Mutating a minibinder against MobC

The starting design was a 94-residue minibinder modelled against the molybdopterin-guanine dinucleotide biosynthesis protein MobC from Enterobacterales.

Target sequence: MAAKQNKDIVVSFRLMRDEFSPFEQQIKESQLSRSAFFRKLALSKGDSINIEVKDTSKLLYLFNKSSNNINQLALKINSAHKKGIISERKYTLLLNALINIESLMKKAVEDAD

Starting design: DDIDIDVDVDDDGDGDEVEFTIRITVKDAKQGIDIILIFLMKFVTLSGDDEAVDLLLELIIADEKGDEEEVLELLKKLFRKLVKFFVKMFKKNN

Predicted structure:
């Protein structure tokens, strides 16, 4: 049977109230519902991580740290693929996503100029 | 379009904690966690959190093995880190 079915992934965790309150305030300031806020983060093209950084030194630090994490992920994903731990489909999907993320971060640095 | 995200917070005011529930519905079961993985990759790379990199790799491997219990546990850890990161990030924009 090859029926198309929606898949629900449900994740629950607890936060201390003083951890949650600042996060809830940020959602209220965005004038979005909680669901809309997370959907915007997850599905936004080119601005899903819309961080306004006015300090050039902080932006360069974030870019340098992000580049190291991208490299670490690429190396680990490539190694897992060569070992047969992850499929060709997932390997290609993840590498394309990493390339896209790197492009977005380069653009963010250029725009801060 | 291809996913639906529903977030619920159970805050009865009784205790020190609130329960944060994220329900992600994907249109194609074969694409299951893929969209979530891409989303978490954006967070992990931007956050500069080396532990989050390791957790994401564990999540990718657990998903390939079909270990649903480990996938949910790793998702819980990563989403908890994500919420804490956004709190920290928004405070610094003041």
């Amino acid at each position: 049977m090859a029926a198309k079915q929606n898949k629900d992934i449900v994740v629950s965790f607890r936060l201390m109230r003083d951890e949650f309150s600042p996060f809830e305030q940020q959602i209220k300031e965005s004038q979005l519902s909680r669901s809309a806020f997370f959907r915007k983060l997850a599905l936004s093209k080119g601005d899903s991580i819309n961080i306004e950084v006015k300090d050039t030194s902080k932006l360069l630090y974030l870019f340098n740290k992000s580049s190291n994490n991208i490299n670490q992920l690429a190396l680990k994903i490539n190694s897992a693929h060569k070992k047969g731990i992850i499929s060709e489909r997932k390997y290609t999907l993840l590498l394309n996503a990493l390339i896209n993320i790197e492009s977005l971060m380069k653009k963010a640095v250029e725009d801060a100029d | 379009d291809d996913i639906d995200i529903d977030v619920d917070v159970d805050d009865d005011g009784d205790g020190d904690e609130v329960e944060f529930t994220i329900r992600i519905t994907v249109k194609d079961a074969k694409q299951g966690i893929d969209i979530i993985l891409i989303f978490l990759m954006k967070f992990v790379t931007l956050s500069g959190d080396d532990e989050a990199v390791d957790l994401l790799l564990e999540l990718i491997i657990a998903d390939e093995k079909g270990d649903e219990e480990e996938v949910l546990e790793l998702l819980k850890k990563l989403f908890r880190k994500l919420v804490k990161f956004f709190v920290k990030m928004f405070k610094k924009n003041n």

The binder's second strand paired with a target strand, and its first strand lay beside target Arg34, Ser35 and Phe38. Helices 1 and 2 met a helical surface that included target Leu73, Lys90, Leu94 and Ile101, while helix 3 covered target Phe13 and Phe23. All structures and outcomes here were computed by structure prediction, and no binding was measured. Each variant was compared with the baseline, the best design up to that point. Residues belong to the binder unless assigned to the target.

1. The variant p.Lys27Ile + p.Leu56Asn + p.Asp63Asn ranked worse than the starting design. In helix 2, polar Asn56 gave up most of leucine's contact with target Leu73, and neutral Asn63 lost the salt bridge to target Lys90. Either loss could have mattered; loop position 27 was peripheral throughout.

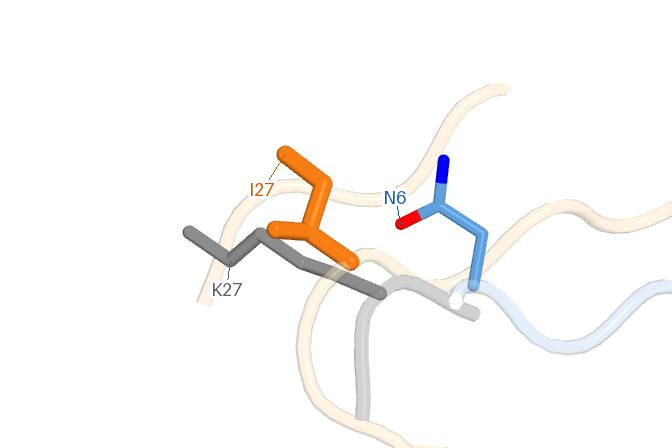
p.Lys27Ile near target Asn6, with the old side chain gray, the new one orange and target residues blue. These views use one predicted model apiece and draw its polar contacts as dashes; some don't hold up in repeat predictions, and the text doesn't count them.

2. The calculation disfavored p.Ile5Gln + p.Phe79Leu + p.Arg80Ile + p.Met89Val. In helix 3, Ile80 could supply neither arginine's salt bridge to target Glu19 nor its hydrogen bond to the target Arg14 backbone. Leu79 shifted from target Phe13 to Val11, Gln5 from target Phe38 to Leu43, and Val89 lost target Ile51.

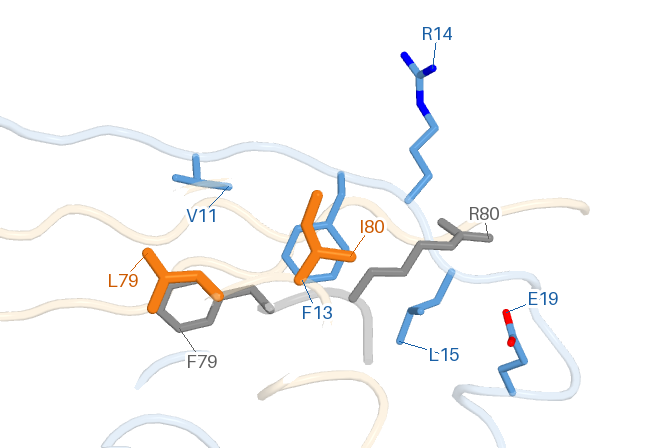
p.Arg80Ile and p.Phe79Leu with target Val11, Phe13, Arg14, Leu15 and Glu19.

3. The combination p.Asp28Glu + p.Asp34Met + p.Leu37Phe + p.Asp63Lys ranked far lower. The model could not place this binder reliably, leaving its contacts unknown. Asp34 had paired with target Arg89 and Lys90, and Asp63 with target Lys90, so removing both acids and adding a positive charge plausibly spoiled the electrostatic match.

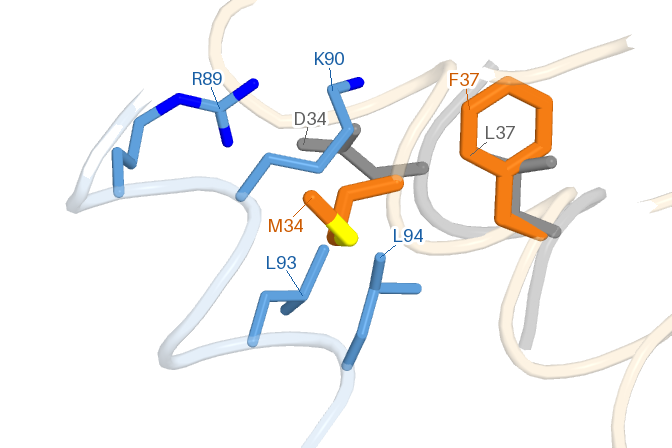
p.Asp34Met and p.Leu37Phe laid onto the earlier pose, beside target Arg89, Lys90, Leu93 and Leu94.

4. The variant p.Val18Ile + p.Asp63Tyr + p.Val87Ile ranked far worse. Tyr63 rested against target Lys90 but offered no countercharge. Ile18 kept valine's strand contacts, and Ile87 added target Glu19 and Phe20 to its neighbors. The lost salt bridge was one possible cause, though not an isolated one.

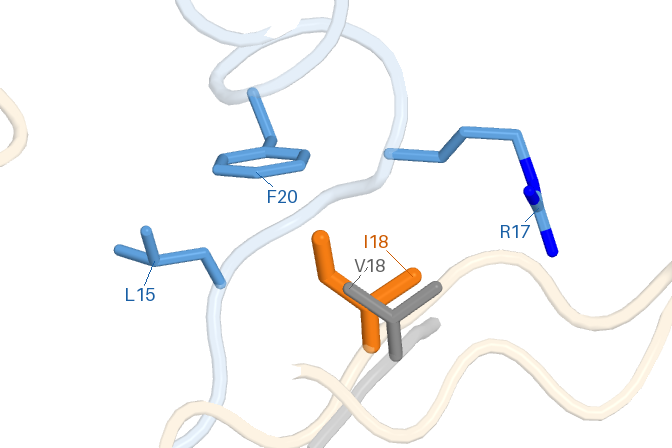
p.Val18Ile with target Leu15, Arg17 and Phe20.

5. The calculation favored p.Thr25Ser + p.Phe39His + p.Ser47Asn + p.Val87Gly, which became the baseline. Ser25 kept the hydrogen bond to target Asp8, but His39 lost target Leu41 and Ala42, Gly87 only grazed target Pro22 and Phe23, and position 47 still lacked a steady partner. Strand 1 rearranged its contacts, with Val9 gaining a backbone hydrogen bond to target Ser35. These changes did not clearly explain the improvement.

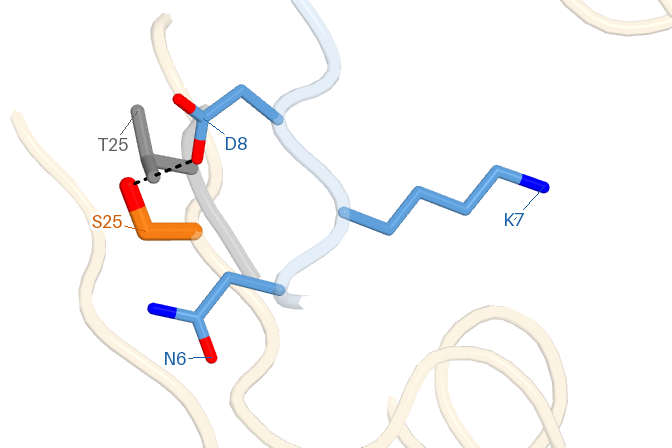
p.Thr25Ser with target Asn6, Lys7 and Asp8.

6. With p.Asp11Asn + p.Asp16Gly + p.Leu56Val, the ranking was about unchanged. Asn11 exchanged the loop's salt bridges to target Arg17 and Arg34 for a hydrogen bond to the former. Gly16 kept its backbone bond to target Arg17. Val56, unlike the earlier asparagine, preserved the nonpolar contact with target Leu73.

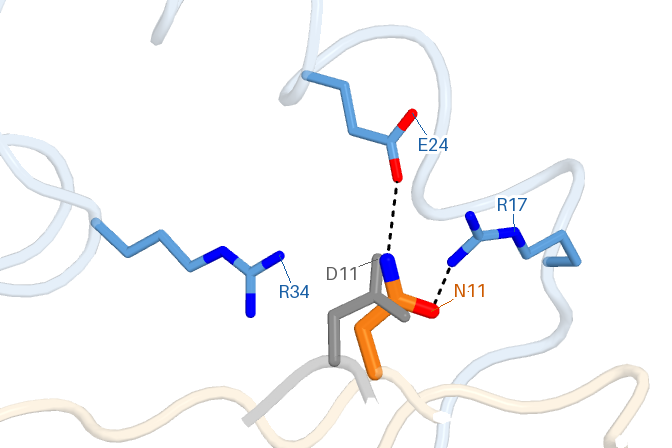
p.Asp11Asn with target Arg17, Glu24 and Arg34.

7. The variant p.Asp11Asn + p.Ile24Val + p.Val26Pro + p.Lys84Tyr ranked level with the baseline. Asn11 hydrogen-bonded to target Arg17 and Arg34, again suggesting that its charge was dispensable. Val24 maintained strand pairing. Pro26, lacking an amide hydrogen, lost the backbone bond to target Lys7, and Tyr84 lost the salt bridge to target Glu19, without evident net cost.

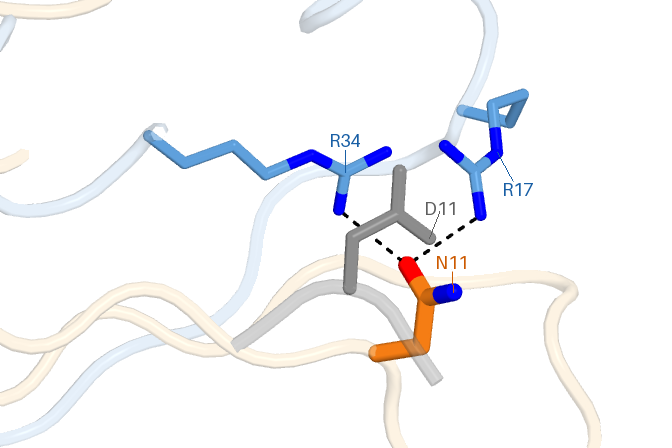
p.Asp11Asn with target Arg17 and Arg34.

8. Little changed in rank with p.Val7Leu + p.Ser25Lys + p.Leu46Glu + p.Lys91Arg. Glu46 in helix 1 surrendered leucine's close contacts with target Gly46, Ile49 and Met105, while Lys25 touched target Asp8 without serine's hydrogen bond. Leu7 stayed against target Phe38, and Arg91 bonded to the target Asp18 backbone, so gains may have offset losses.

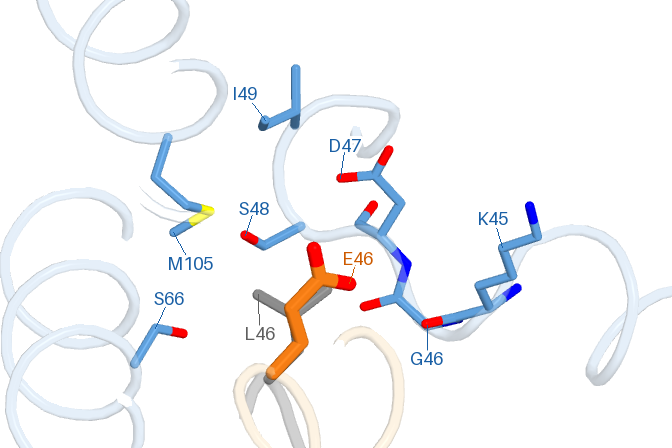
p.Leu46Glu with target Lys45, Gly46, Ile49 and Met105.

9. The calculation was indifferent to p.Thr21Val + p.Val26Ser + p.Thr45Val. Valine is close to threonine in shape, and Val45 retained the contacts with target Ile70 and Ile101 and the backbone bonds to target Ser66 and Asn69. The hydroxyl there appeared unnecessary. Val21 lost its hydrogen bond to target Ser12, and Ser26 its pairing with target Lys7.

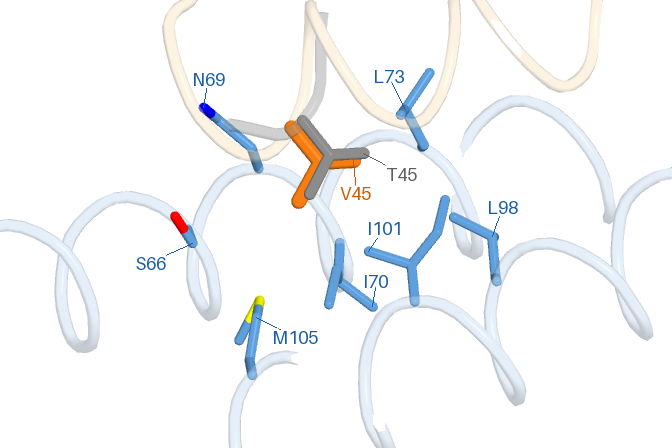
p.Thr45Val with target Ser66, Asn69, Ile70 and Ile101.

10. The variant p.Val9Ile + p.Val18Leu + p.Ile24Arg ranked lower. Ile9 lost contact with target Phe20 and the backbone bond to target Ser35, perhaps because its extra carbon fitted poorly. Leu18 and Arg24 kept their backbone pairing with target Leu15 and Ile9, respectively.

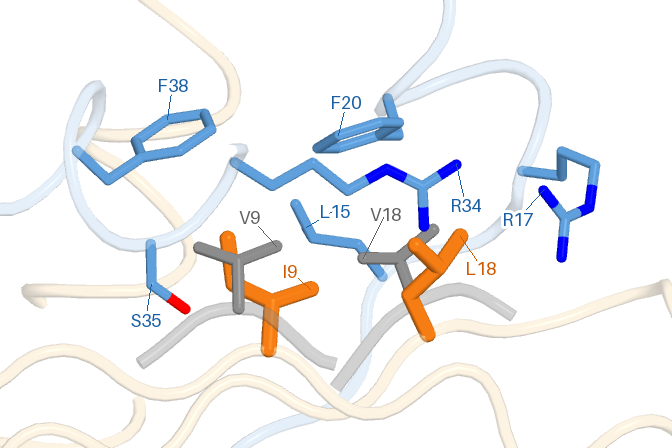
p.Val18Leu and p.Val9Ile with target Leu15, Phe20, Ser35 and Phe38.

11. The set p.Val9Ile + p.Asp63Glu + p.Gly87Asp was disfavored by the calculation. Ile9 repeated its losses, strengthening the suspicion against it. Glu63 preserved the salt bridge to target Lys90, so keeping that charge was no guarantee. Asp87 put a carboxylate against nonpolar target Pro22 and Phe23, another possible cost.

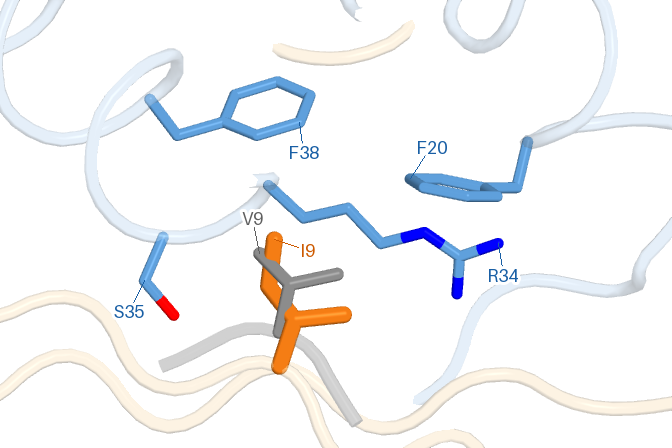
p.Val9Ile with target Phe20, Arg34, Ser35 and Phe38.

12. The variant p.Ile22Val + p.Lys27Asp + p.Lys42Glu + p.Val53Ile ranked about the same. Ile53 in helix 2 retained target Asn69, Leu73 and Lys76 as neighbors. Val22 lost target Phe13 but stayed paired, and Asp27 remained peripheral. Glu42 still touched target Ile101, suggesting that its carbon chain mattered more than its charge.

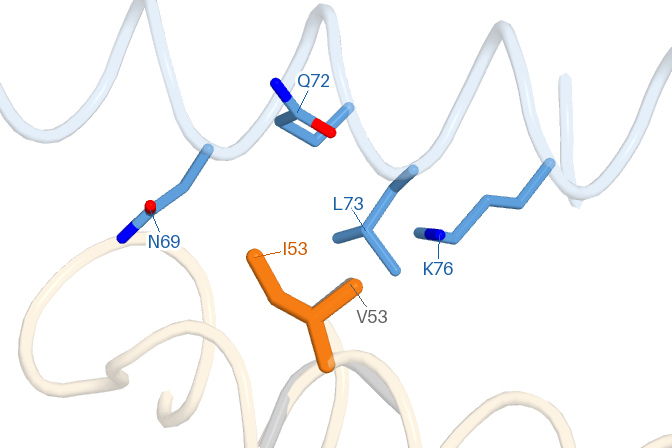
p.Val53Ile with target Asn69, Gln72, Leu73 and Lys76.

13. The mutations p.Gly15Ser + p.Glu19Arg + p.Ile24Phe + p.Lys42Arg left the ranking essentially unmoved. Phe24 added side-chain contact with target Ile9, and Ser15 kept its backbone bond to target Arg17. Arg19 and Arg42 approached target Arg14 and Lys45, respectively, where like charges may have cancelled any gain.

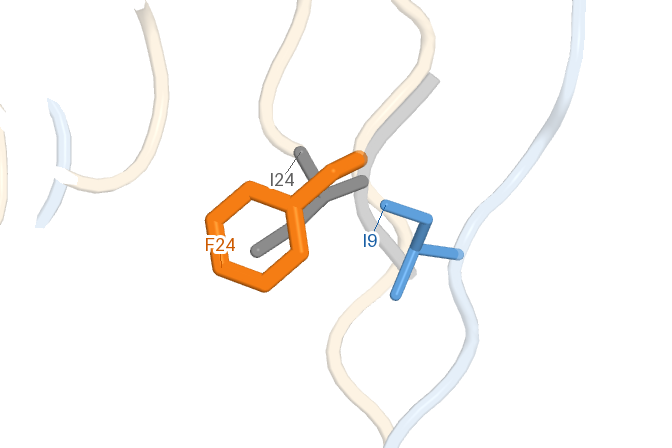
p.Ile24Phe with target Ile9.

14. The variant p.Gly32Leu + p.His39Tyr + p.Val83Phe ranked higher and became the baseline. In helix 1, Leu32 reached target Asp8 and Ile9, and Tyr39 met target Gly46 and hydrogen-bonded to the target Ala42 backbone; neither predecessor had a steady partner. In helix 3, Phe83 kept target Phe13 and exchanged target Leu15 and Phe23 for Phe38. Larger side chains probably filled spare room, although their contributions could not be separated.

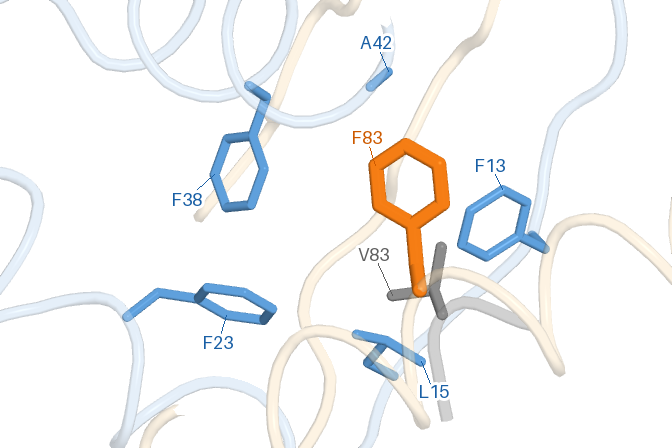
p.Val83Phe with target Phe13, Leu15, Phe23, Phe38 and Ala42.

15. Against this baseline, p.Thr21Val + p.Lys42Arg + p.Phe90Ile ranked about equally. Ile90 in helix 3 lost target Phe37 and Leu41 but kept target Phe23 and Gln26, suggesting that an aliphatic residue could serve. Val21 again lost the bond to target Ser12, and Arg42 lay near target Lys45.

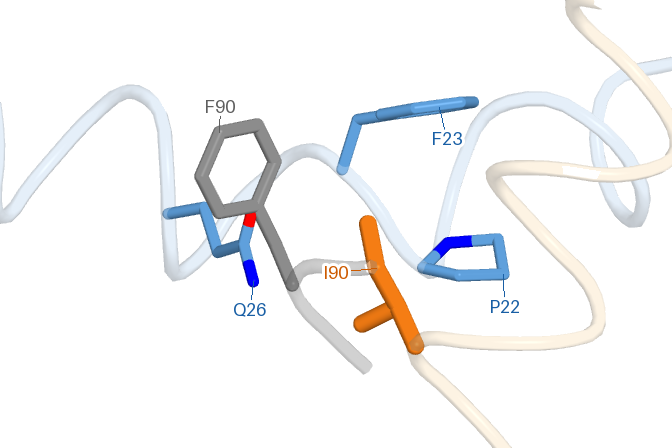
p.Phe90Ile with target Pro22, Phe23 and Gln26, the old binder laid onto the new pose.

16. The calculation showed no clear preference for p.Lys42Arg + p.Lys76Glu + p.Lys91Ala. Arg42 gained a salt bridge to target Asp47 but sat beside positively charged target Lys45, a possible trade-off. Glu76 drew closer to target Val11, and Ala91 still touched target Pro22.

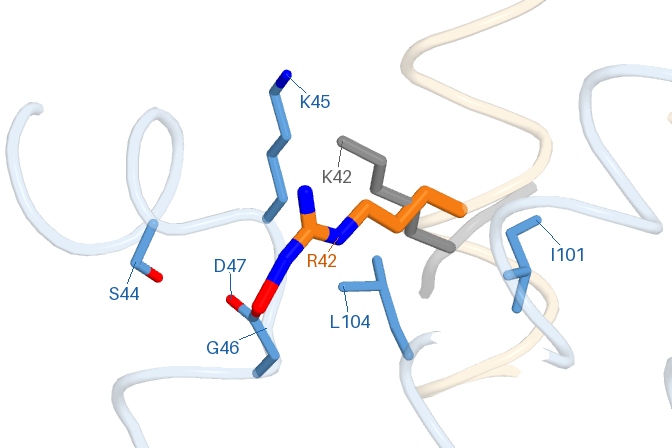
p.Lys42Arg with target Lys45, Asp47 and Ile101.

17. The variant p.Val18Tyr + p.Thr45Leu + p.Glu64Leu ranked worse. Leu64 in helix 2 lost the salt bridge to target Lys90 and the hydrogen bond to the target Ser87 backbone. Leu45 reached target Leu73 and Leu98, but the backbone bonds from positions 44 and 45 to target Asn69 disappeared, perhaps through crowding. Tyr18 stayed paired and added contact with target Arg17.

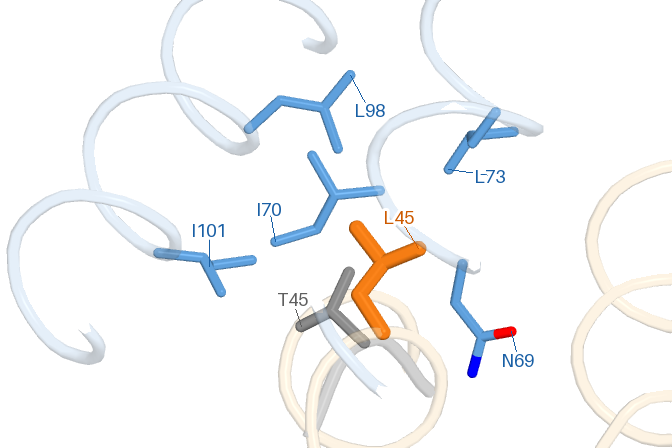
p.Thr45Leu with target Asn69, Ile70, Leu73, Leu98 and Ile101.

18. The calculation disfavored p.Tyr39Ile + p.Asn47Tyr + p.Ile60Val. Ile39, with no hydroxyl, lost the bond to target Ala42 and the contact with target Gly46, a plausible cost. Val60 still met target Lys90 and Leu94, and Tyr47 gained a backbone bond to target Lys65.

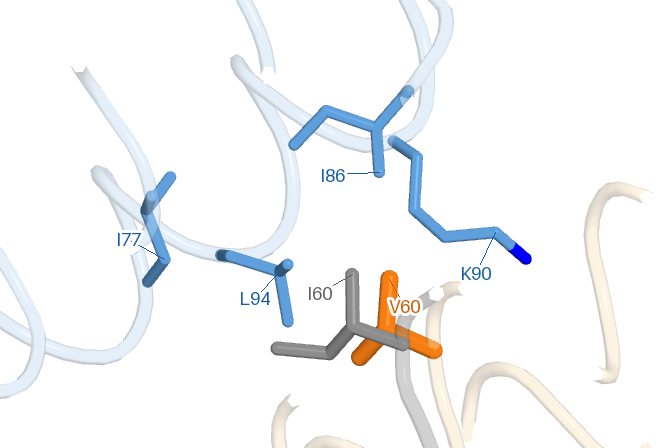
p.Ile60Val with target Ile77, Ile86, Lys90 and Leu94.

19. The variant p.Val7Tyr + p.Met41Leu + p.Leu57Gly + p.Phe90Ala ranked far lower. Leu41 lost target Leu94, Gly57 barely reached target Lys76, and Ala90 lost target Phe23, Phe37 and Leu41. Bulky Tyr7 gained neighbors but lost its backbone bond to target Ser35. Thinner packing across all three helices was a likely cause, and glycine may also have destabilized helix 2.

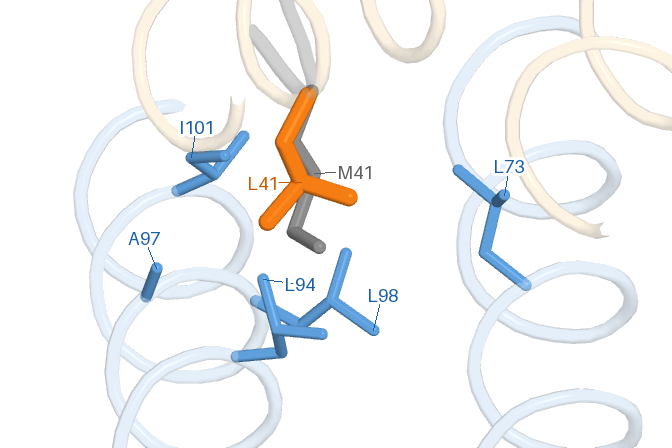
p.Met41Leu with target Leu73, Leu94, Ala97, Leu98 and Ile101.

The best design was variant 14, which ranked far better than the start and had a confidently predicted interface. It carried p.Thr25Ser + p.Gly32Leu + p.Phe39Tyr + p.Ser47Asn + p.Val83Phe + p.Val87Gly.

Final sequence: DDIDIDVDVDDDGDGDEVEFTIRISVKDAKQLIDIILIYLMKFVTLNGDDEAVDLLLELIIADEKGDEEEVLELLKKLFRKLFKFFGKMFKKNN

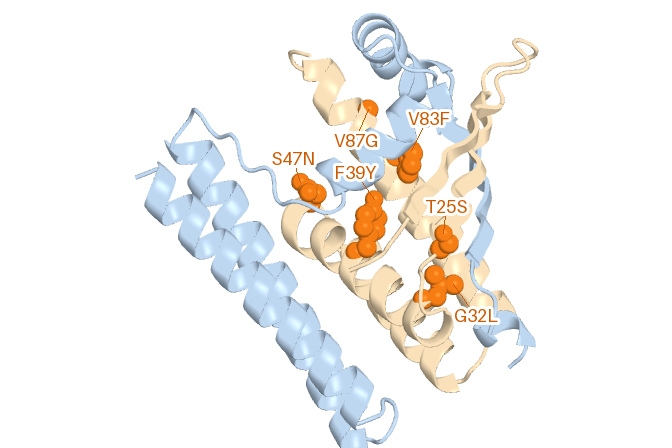
The final complex, with the target pale blue, the binder pale orange and side chains differing from the start as orange spheres.

For this target, the predictions favor a strand, binder positions 18 to 24, paired with target Ile9 to Leu15 and flanked by nonpolar packing. They favor Phe20 and Phe83 against target Phe13 and Phe38, a sizable hydrophobe at 90 against target Phe23, Leu32 against target Ile9, and Tyr39 reaching the target Ala42 backbone. On the helical surface, they favor Met41 against target Leu94 and Leu98, compact threonine or valine at 45, and nonpolar residues at 56 and 57. Acids at 34, 63 and 64 complement the basic patch at target Arg89 and Lys90, while Arg80 complements target Glu19.

The predictions argue against removing those charges, stripping the helices of large side chains, enlarging Val9 or Val18, or placing isoleucine or aspartate at 87. Because every variant combined mutations, each preference remains an inference.